Student: The target is the bacillithiol system redox-active protein YtxJ from Gemmatimonadota: MLRISSEADVDSALSQPLAILYKHSPICPTSGMAYEEMRSLHHLHGDVPVYVVDVVQARPLSRYIAERAGVVHASPQAIILRAGIPAWHASHFDIRAEVIARRLTLLKAETKVQEDSA

The starting minibinder is: SKEKEMYAELVYEGWEEMFKALVPKVKEIVRENPGIDEDDLFNAMLEVLKPQGLKALKNYLGNIFSEKERKKLVSNIISDFKREWKEIIKQ

The predicted pose of the binder on its target:
Amino acid sequence: MLRISSEADVDSALSQPLAILYKHSPICPTSGMAYEEMRSLHHLHGDVPVYVVDVVQARPLSRYIAERAGVVHASPQAIILRAGIPAWHASHFDIRAEVIARRLTLLKAETKVQEDSA
Amino acid sequence: SKEKEMYAELVYEGWEEMFKALVPKVKEIVRENPGIDEDDLFNAMLEVLKPQGLKALKNYLGNIFSEKERKKLVSNIISDFKREWKEIIKQ
Repeated sequence: MLRISSEADVDSALSQPLAILYKHSPICPTSGMAYEEMRSLHHLHGDVPVYVVDVVQARPLSRYIAERAGVVHASPQAIILRAGIPAWHASHFDIRAEVIARRLTLLKAETKVQEDSA
Repeated sequence: SKEKEMYAELVYEGWEEMFKALVPKVKEIVRENPGIDEDDLFNAMLEVLKPQGLKALKNYLGNIFSEKERKKLVSNIISDFKREWKEIIKQ
């Protein structure tokens, strides 16, 4: 998983055909559990980059993500981005590797159908 | 100190955000599993989250807060949440 600390890094994530922005809060009780779910997800879908932001150390970057992605801030929070557009997000107890993996599979299938139709 | 006050506020904010997510999660689980008592589930989930939160505070702020200070901070926060929860279930 890729730690990011700059707006340029966020813009890089937004340029990916498929990526996850993960806002990590090291002080939140649910963060350990959410982080392990994100690690498990990345193991299953290693081809999808996971960008990690520490929202305590990088609070301005967390605000920038909310503005650019158009997703109300929460932490811990996972956002699936497809071509820079938020396709799905969840926070706290809803950050589940299994759920995210299913969403990624569906999004990959949609992209292939769209490419085949062009 | 000013630094301790700042971190204590950040900790409270983070736990409060988690509490706001916990309430609807409890209601969702009970809705899907009608045999589960709502109050019992809330308290059980909070008891699981307490040691996870203390571990996170130790790892991240252990140089800022002593063990006694971290336990007191979490105890005060949980006391506030239990009080608020009691008001929610009266409705």

How does it sit on the target?

Tutor: Binder helices 1 and 2 lie against target loops. The binder's W15, M18 and L49 meet target P29, while its M18, A21, L22, K25 and L49 surround target F93. Binder Y60 covers target P26, I27 and V56. Binder E17 hydrogen-bonds to the target's H92 and S75 backbone, and binder K25 forms a salt bridge with target D94. All structures and outcomes here come from computation, not from an assay.

Student: What do the binder substitutions E17H and Y60K do?

Tutor: They bring a large predicted loss, and the mutant cannot be placed reliably. Histidine removes the carboxylate that bonds to target S75 and H92, while lysine puts a charge where a ring covers nonpolar side chains. Either could be responsible.

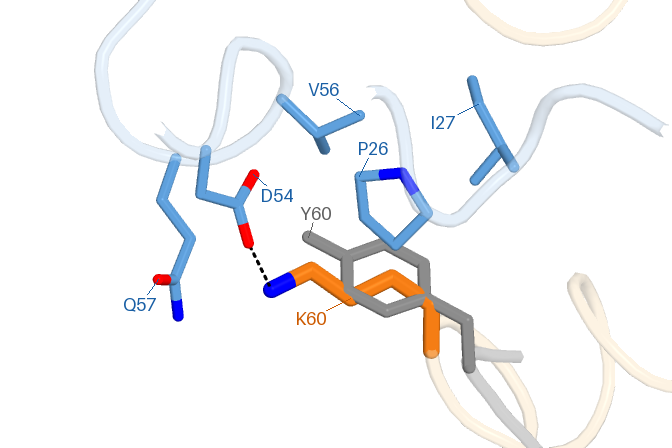
Y60K near target P26, I27 and V56, with the old side chain gray, the new one orange and target residues blue. Throughout, dashed lines are the polar contacts of just the one model drawn; some don't hold up in repeat predictions, and the text doesn't count them.

Student: What about W15F, E17D and L49G?

Tutor: Predicted affinity decreases sharply, with no dependable binding geometry. Aspartate may be too short to reach the target's S75 backbone, phenylalanine offers target P29 a smaller ring, and glycine removes a side chain touching target P29 and F93.

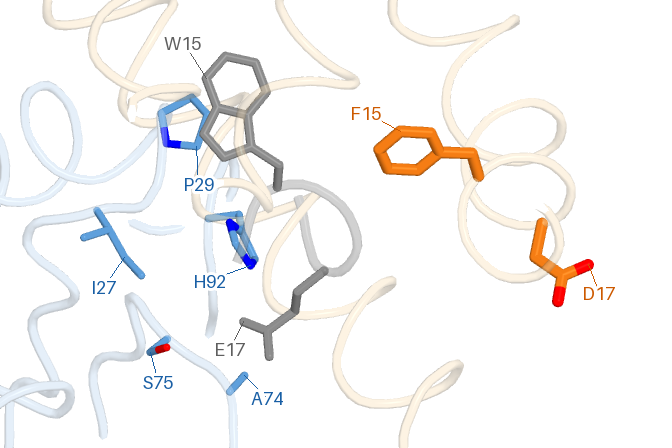
W15F and E17D, overlaid on the earlier pose, near target P29, S75 and H92.

Student: And W15F with L49I and L57W?

Tutor: That is a predicted loss, and the placement is uncertain. All three positions stay hydrophobic, so shape may matter around target I27, P29 and F93, but their effects cannot be separated.

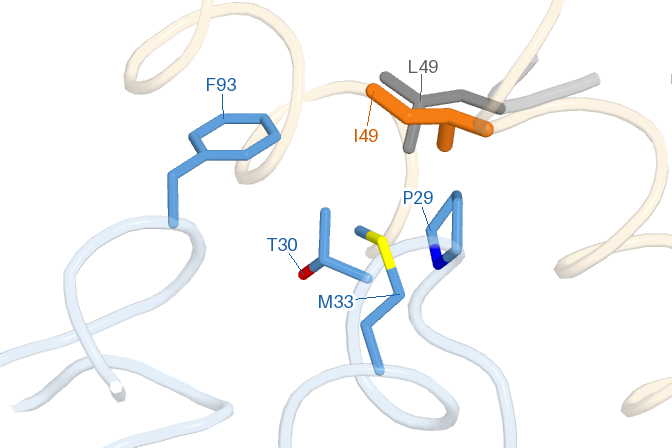
L49I beside target P29, T30, M33 and F93.

Student: How do L10Y and V11I fare?

Tutor: They give a predicted gain and become the baseline. Both old side chains only graze the target. Now the tyrosine rests against target R59, and the isoleucine, one carbon larger than valine, against target I27. Elsewhere, binder Y7 meets target V56, binder W15 hydrogen-bonds to the target's I27 backbone, and binder Y60 bonds to target D54. The pair seems to seat both helices more snugly.

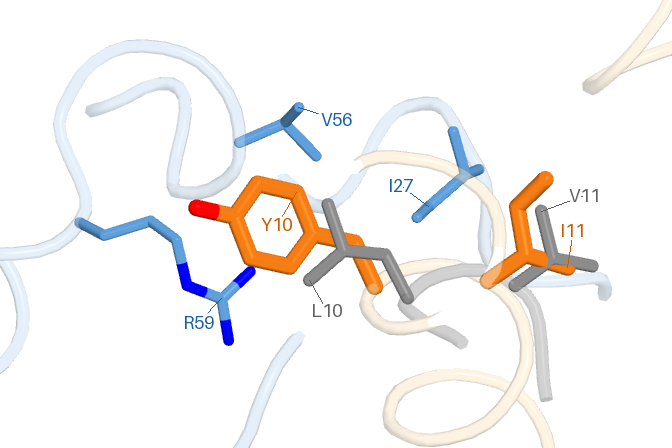
L10Y and V11I with target I27, V56 and R59.

Student: What happens with Q52T, A56F and Y60W?

Tutor: Predicted affinity falls steeply, and no convincing complex emerges. Tryptophan lacks the tyrosine hydroxyl suited to bonding with target D54 and Q57, and phenylalanine may crowd target P26 and C28, which alanine just brushes.

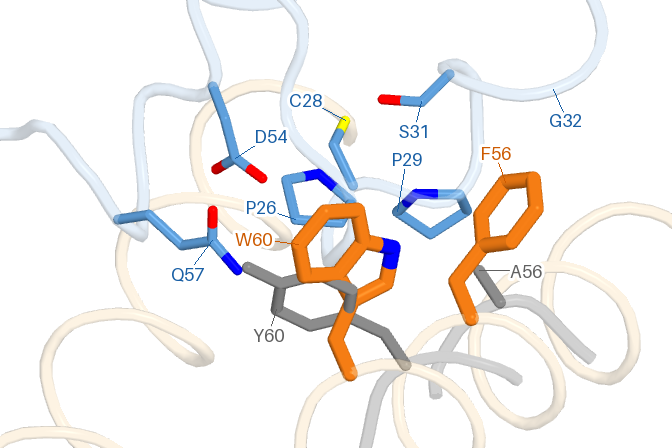
Y60W and A56F near target P26, C28, D54 and Q57.

Student: What about L22F and L57Q?

Tutor: Predicted affinity decreases. Phenylalanine keeps the contact with target F93, and glutamine stays against target I27, adding a hydrogen bond to its backbone. However, binder W15 loses its bond to that backbone, so the new bond may merely displace an existing one.

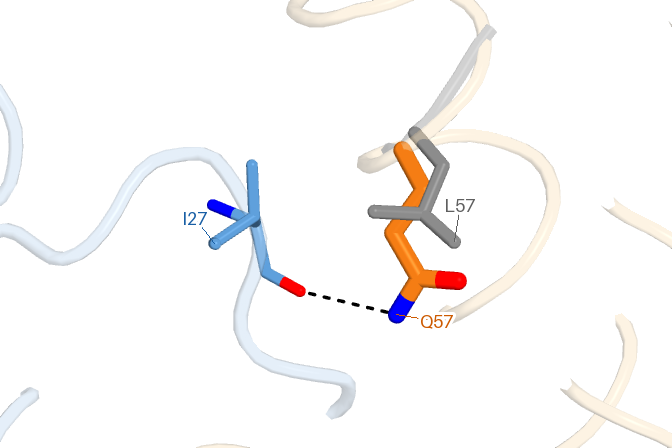
L57Q beside target I27.

Student: And Y12R, M18W and L57I?

Tutor: Predicted affinity increases, making this the baseline. At binder position 18, methionine reaches only target P29, whereas tryptophan's broad ring spans target P29, T30 and F93. That plausibly outweighs the lighter touch of binder I57 on target I27 and two lost contacts, binder K25 with target D94 and binder L49 with target P29. Binder position 12 has no stable contact either way, though no substitution is tested alone.

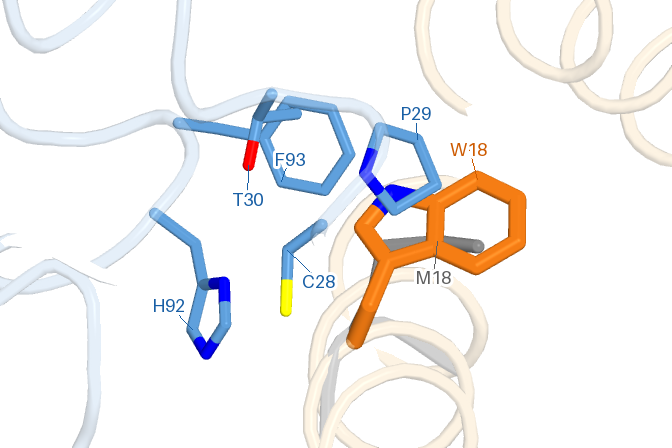
M18W with target P29, T30 and F93.

Student: What do Y10L and M45R do?

Tutor: They cause a large predicted loss. Leucine still meets target R59, but arginine gives up methionine's faint contact with target F93, and binder L49 loses that ring too. A charge may disturb this nonpolar cluster, and removing the tyrosine may also cost something.

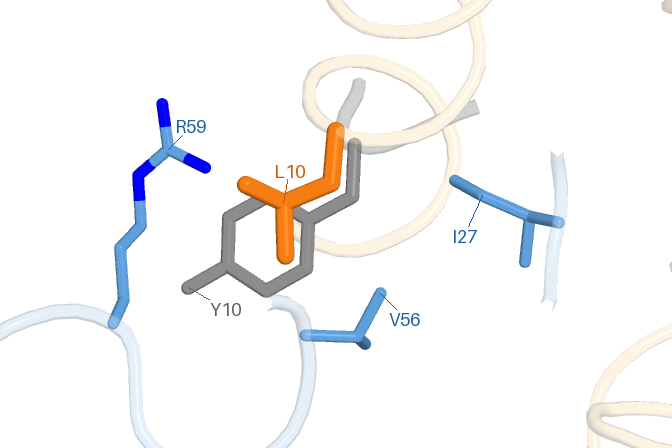
Y10L near target I27, V56 and R59.

Student: How about W15F with L61F?

Tutor: Predicted affinity drops heavily, leaving no trustworthy pose. Phenylalanine lacks the ring NH that tryptophan donates to the target's I27 backbone. At binder position 61, a ring may also fit against target I27 less well than leucine.

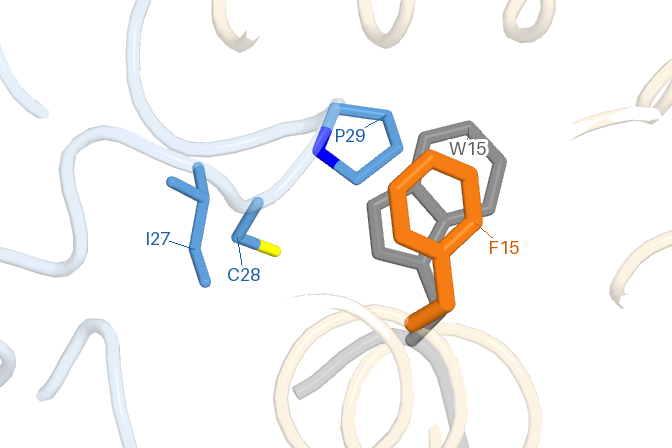
W15F beside target I27, C28 and P29.

Student: And G14W, E17T and W18S?

Tutor: The predicted loss is large. The new tryptophan reaches target I27, V55 and V56, but threonine, though touching target H92, loses the bond to the target's S75 backbone. Serine retains only target P29, and binder K25 leaves target F93. Added bulk in one place apparently cannot repay those losses.

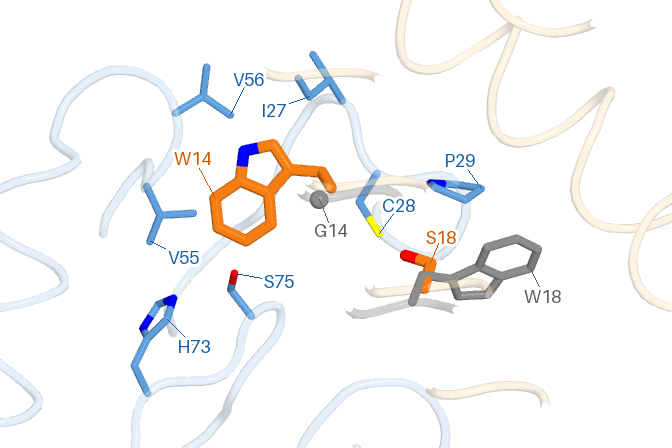
W18S and G14W among target I27, P29, V55 and V56.

Student: What comes of Y10R, Q52A and Y60M?

Tutor: Predicted affinity decreases greatly. Arginine bonds to the target's V56 backbone but brings positive charge close to target R59. Methionine preserves the nonpolar contacts of binder Y60 without its bond to target D54, while binder position 52 remains marginal. The binder's W18, A21 and L22 all lose target F93, suggesting that helix 1 shifts.

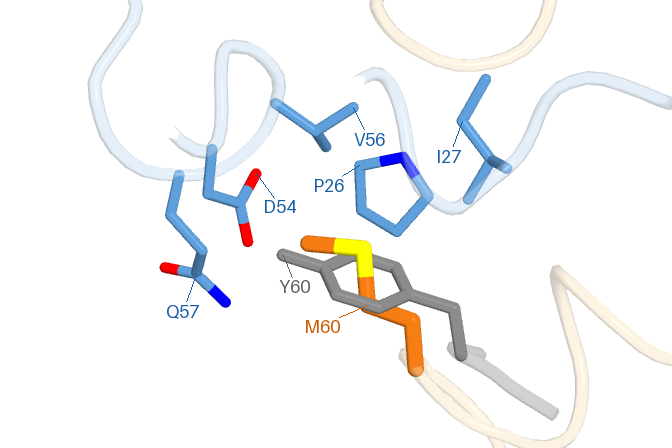
Y60M with target P26, I27, D54, V56 and Q57.

Student: What about E17Q, G53N and A56W?

Tutor: This mutant shows a large predicted loss and has no reliable placement. The binder's small G53 and A56 lie close to the target loop around I27, so larger side chains may not fit there.

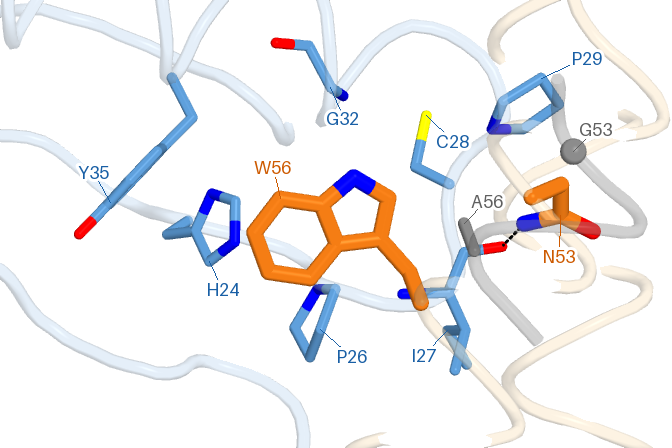
A56W and G53N near target P26, I27, C28 and P29.

Student: And E17Q with I11L?

Tutor: The result is a predicted loss, which the contacts do not readily explain. Leucine still meets target I27, while glutamine keeps the backbone bond to target S75, adds one to target H73 and touches target A74. Glutamate's charge or isoleucine's branching may matter.

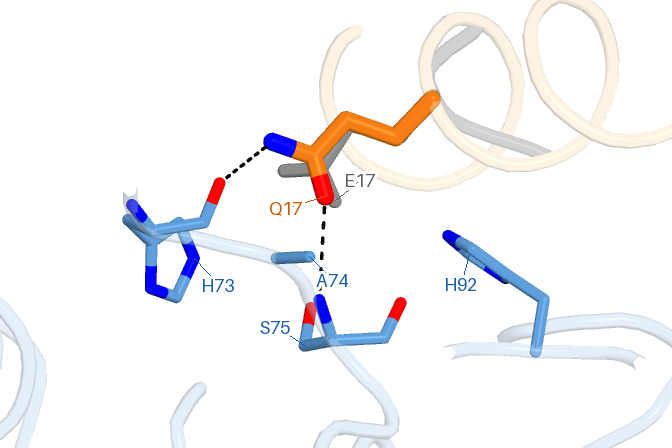
E17Q beside target H73, A74, S75 and H92.

Student: How do E13K, L22F and I57K fare?

Tutor: Predicted affinity falls sharply, and the binding mode is unresolved. E13K turns a salt bridge with target R59 into a likely repulsion. I57K puts a charge near nonpolar target I27, and L22F adds bulk beside target F93.

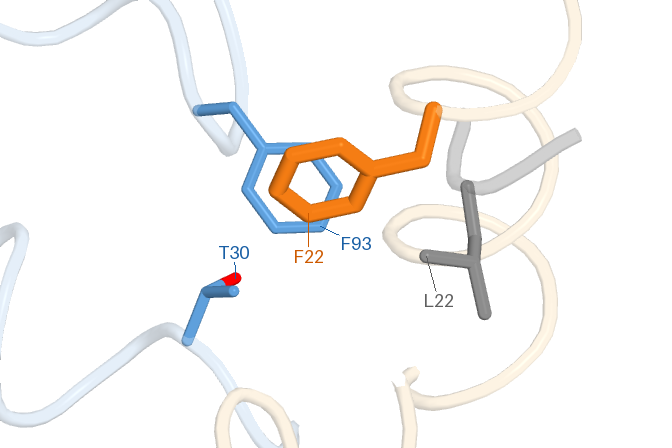
L22F, overlaid on the earlier pose, near target T30 and F93.

Student: What do E17V and L49T do?

Tutor: They produce a large predicted loss, without a dependable structure. Valine's side chain cannot hydrogen-bond to the target's S75 backbone, and threonine is shorter and more polar than the leucine lying against target T30 and F93. Both changes plausibly hurt.

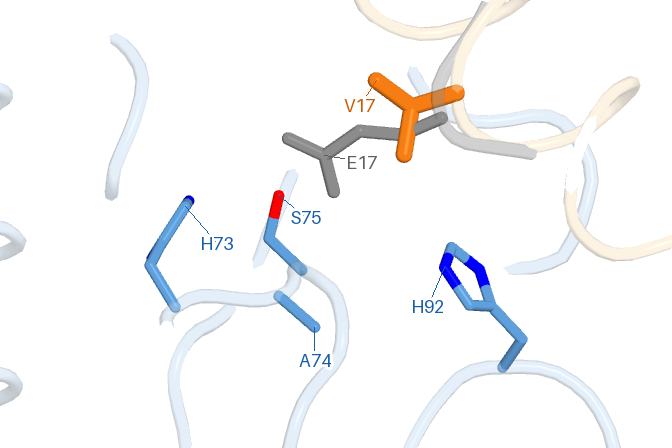
E17V near target H73, A74, S75 and H92.

Student: What about G14A and F65L?

Tutor: This is a predicted gain, and the mutant becomes the baseline. Glycine only skims target C28, whereas alanine's methyl rests on target I27. Binder E17 gains contact with target H92, although binder A56 loses target I27. Alanine may fill a small gap and steady the helix. Binder loop position 65 has no lasting target contact, but could contribute indirectly.

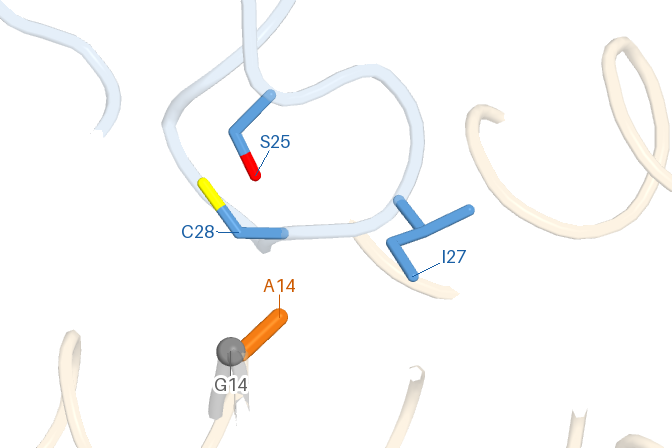
G14A with target S25, I27 and C28.

Student: And Y10E, W15Y and I57V?

Tutor: Predicted affinity decreases steeply, and no clear pose results. Glutamate could pair with target R59, but it removes the ring lying there. Tyrosine probably cannot reproduce tryptophan's bond to the target's I27 backbone, and valine offers that residue less surface.

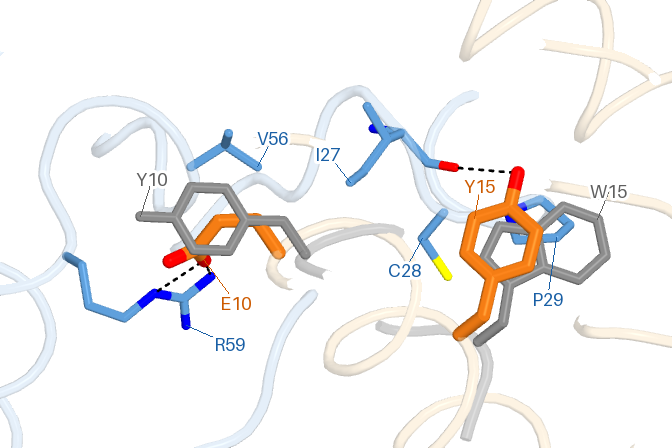
W15Y and Y10E near target I27, P29 and R59.

Student: What happens with S75D and I89L in the binder?

Tutor: Predicted affinity is essentially unchanged, so the baseline stays. Both positions are in binder helix 3, with no persistent target contact before or after.

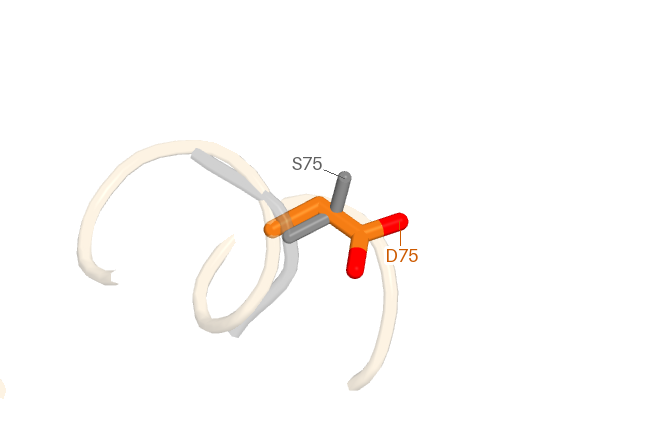
Binder S75D, with no target residue close enough to draw.

Student: How about A14R, E17R and G53I?

Tutor: A large predicted loss follows, with the placement in doubt. A14R and G53I add bulk beside the target loop from I27 to P29, probably crowding it. E17R replaces a hydrogen-bond acceptor at target S75 with a longer, positively charged donor.

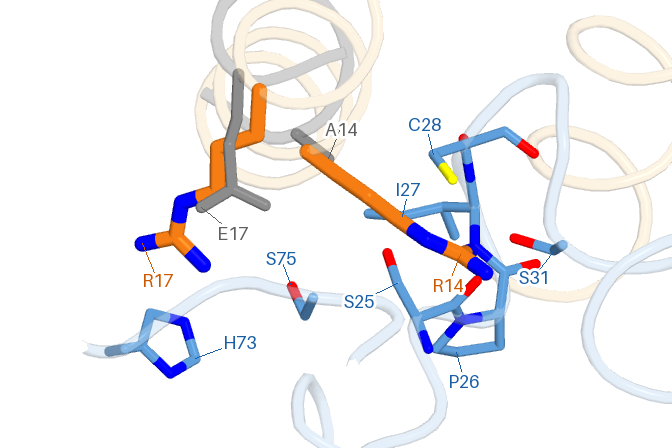
E17R and A14R, overlaid on the earlier pose, near target I27, C28, H73 and S75.

Student: Which design comes out best overall?

Tutor: The baseline carrying L10Y, V11I, Y12R, G14A, M18W, L57I and F65L, with a large predicted gain over the start and a confidently modelled interface: SKEKEMYAEYIREAWEEWFKALVPKVKEIVRENPGIDEDDLFNAMLEVLKPQGLKAIKNYLGNILSEKERKKLVSNIISDFKREWKEIIKQ

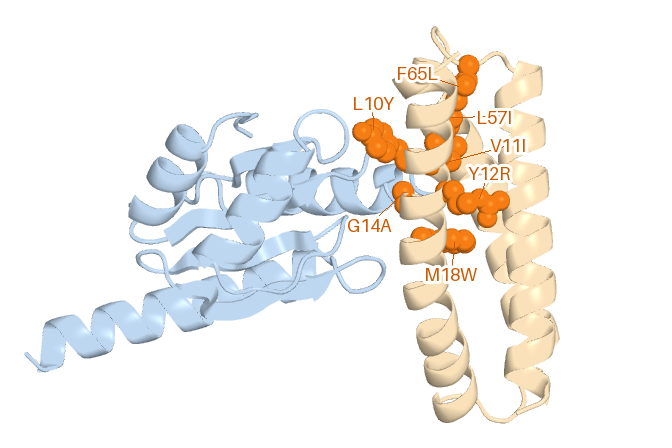
The final complex, with the target pale blue, the binder pale orange and side chains that differ from the start as orange spheres.

Student: So what does this target want from a binder?

Tutor: The predictions favor close nonpolar cover on two patches. Target I27 takes the binder's aliphatic I11 and I57, small A14 and aromatic Y60. Target P29 and F93 take the broad ring of binder W18, with the binder's A21, L22, K25 and L49 also lining that phenylalanine.

They also favor specific polar partners: binder W15's ring NH for the target's I27 backbone, binder E17's carboxylate for target S75, and binder Y60's hydroxyl for target D54 and Q57. Target R59 suits the ring of binder Y10 and the negative charge of binder E13.

Since substitutions come in groups, the warnings are inferences. The predictions argue against replacing binder W15, E17 or Y60, shrinking binder W18 or L49, putting bulky residues at binder positions 14, 53 or 56, and bringing positive charge near target R59.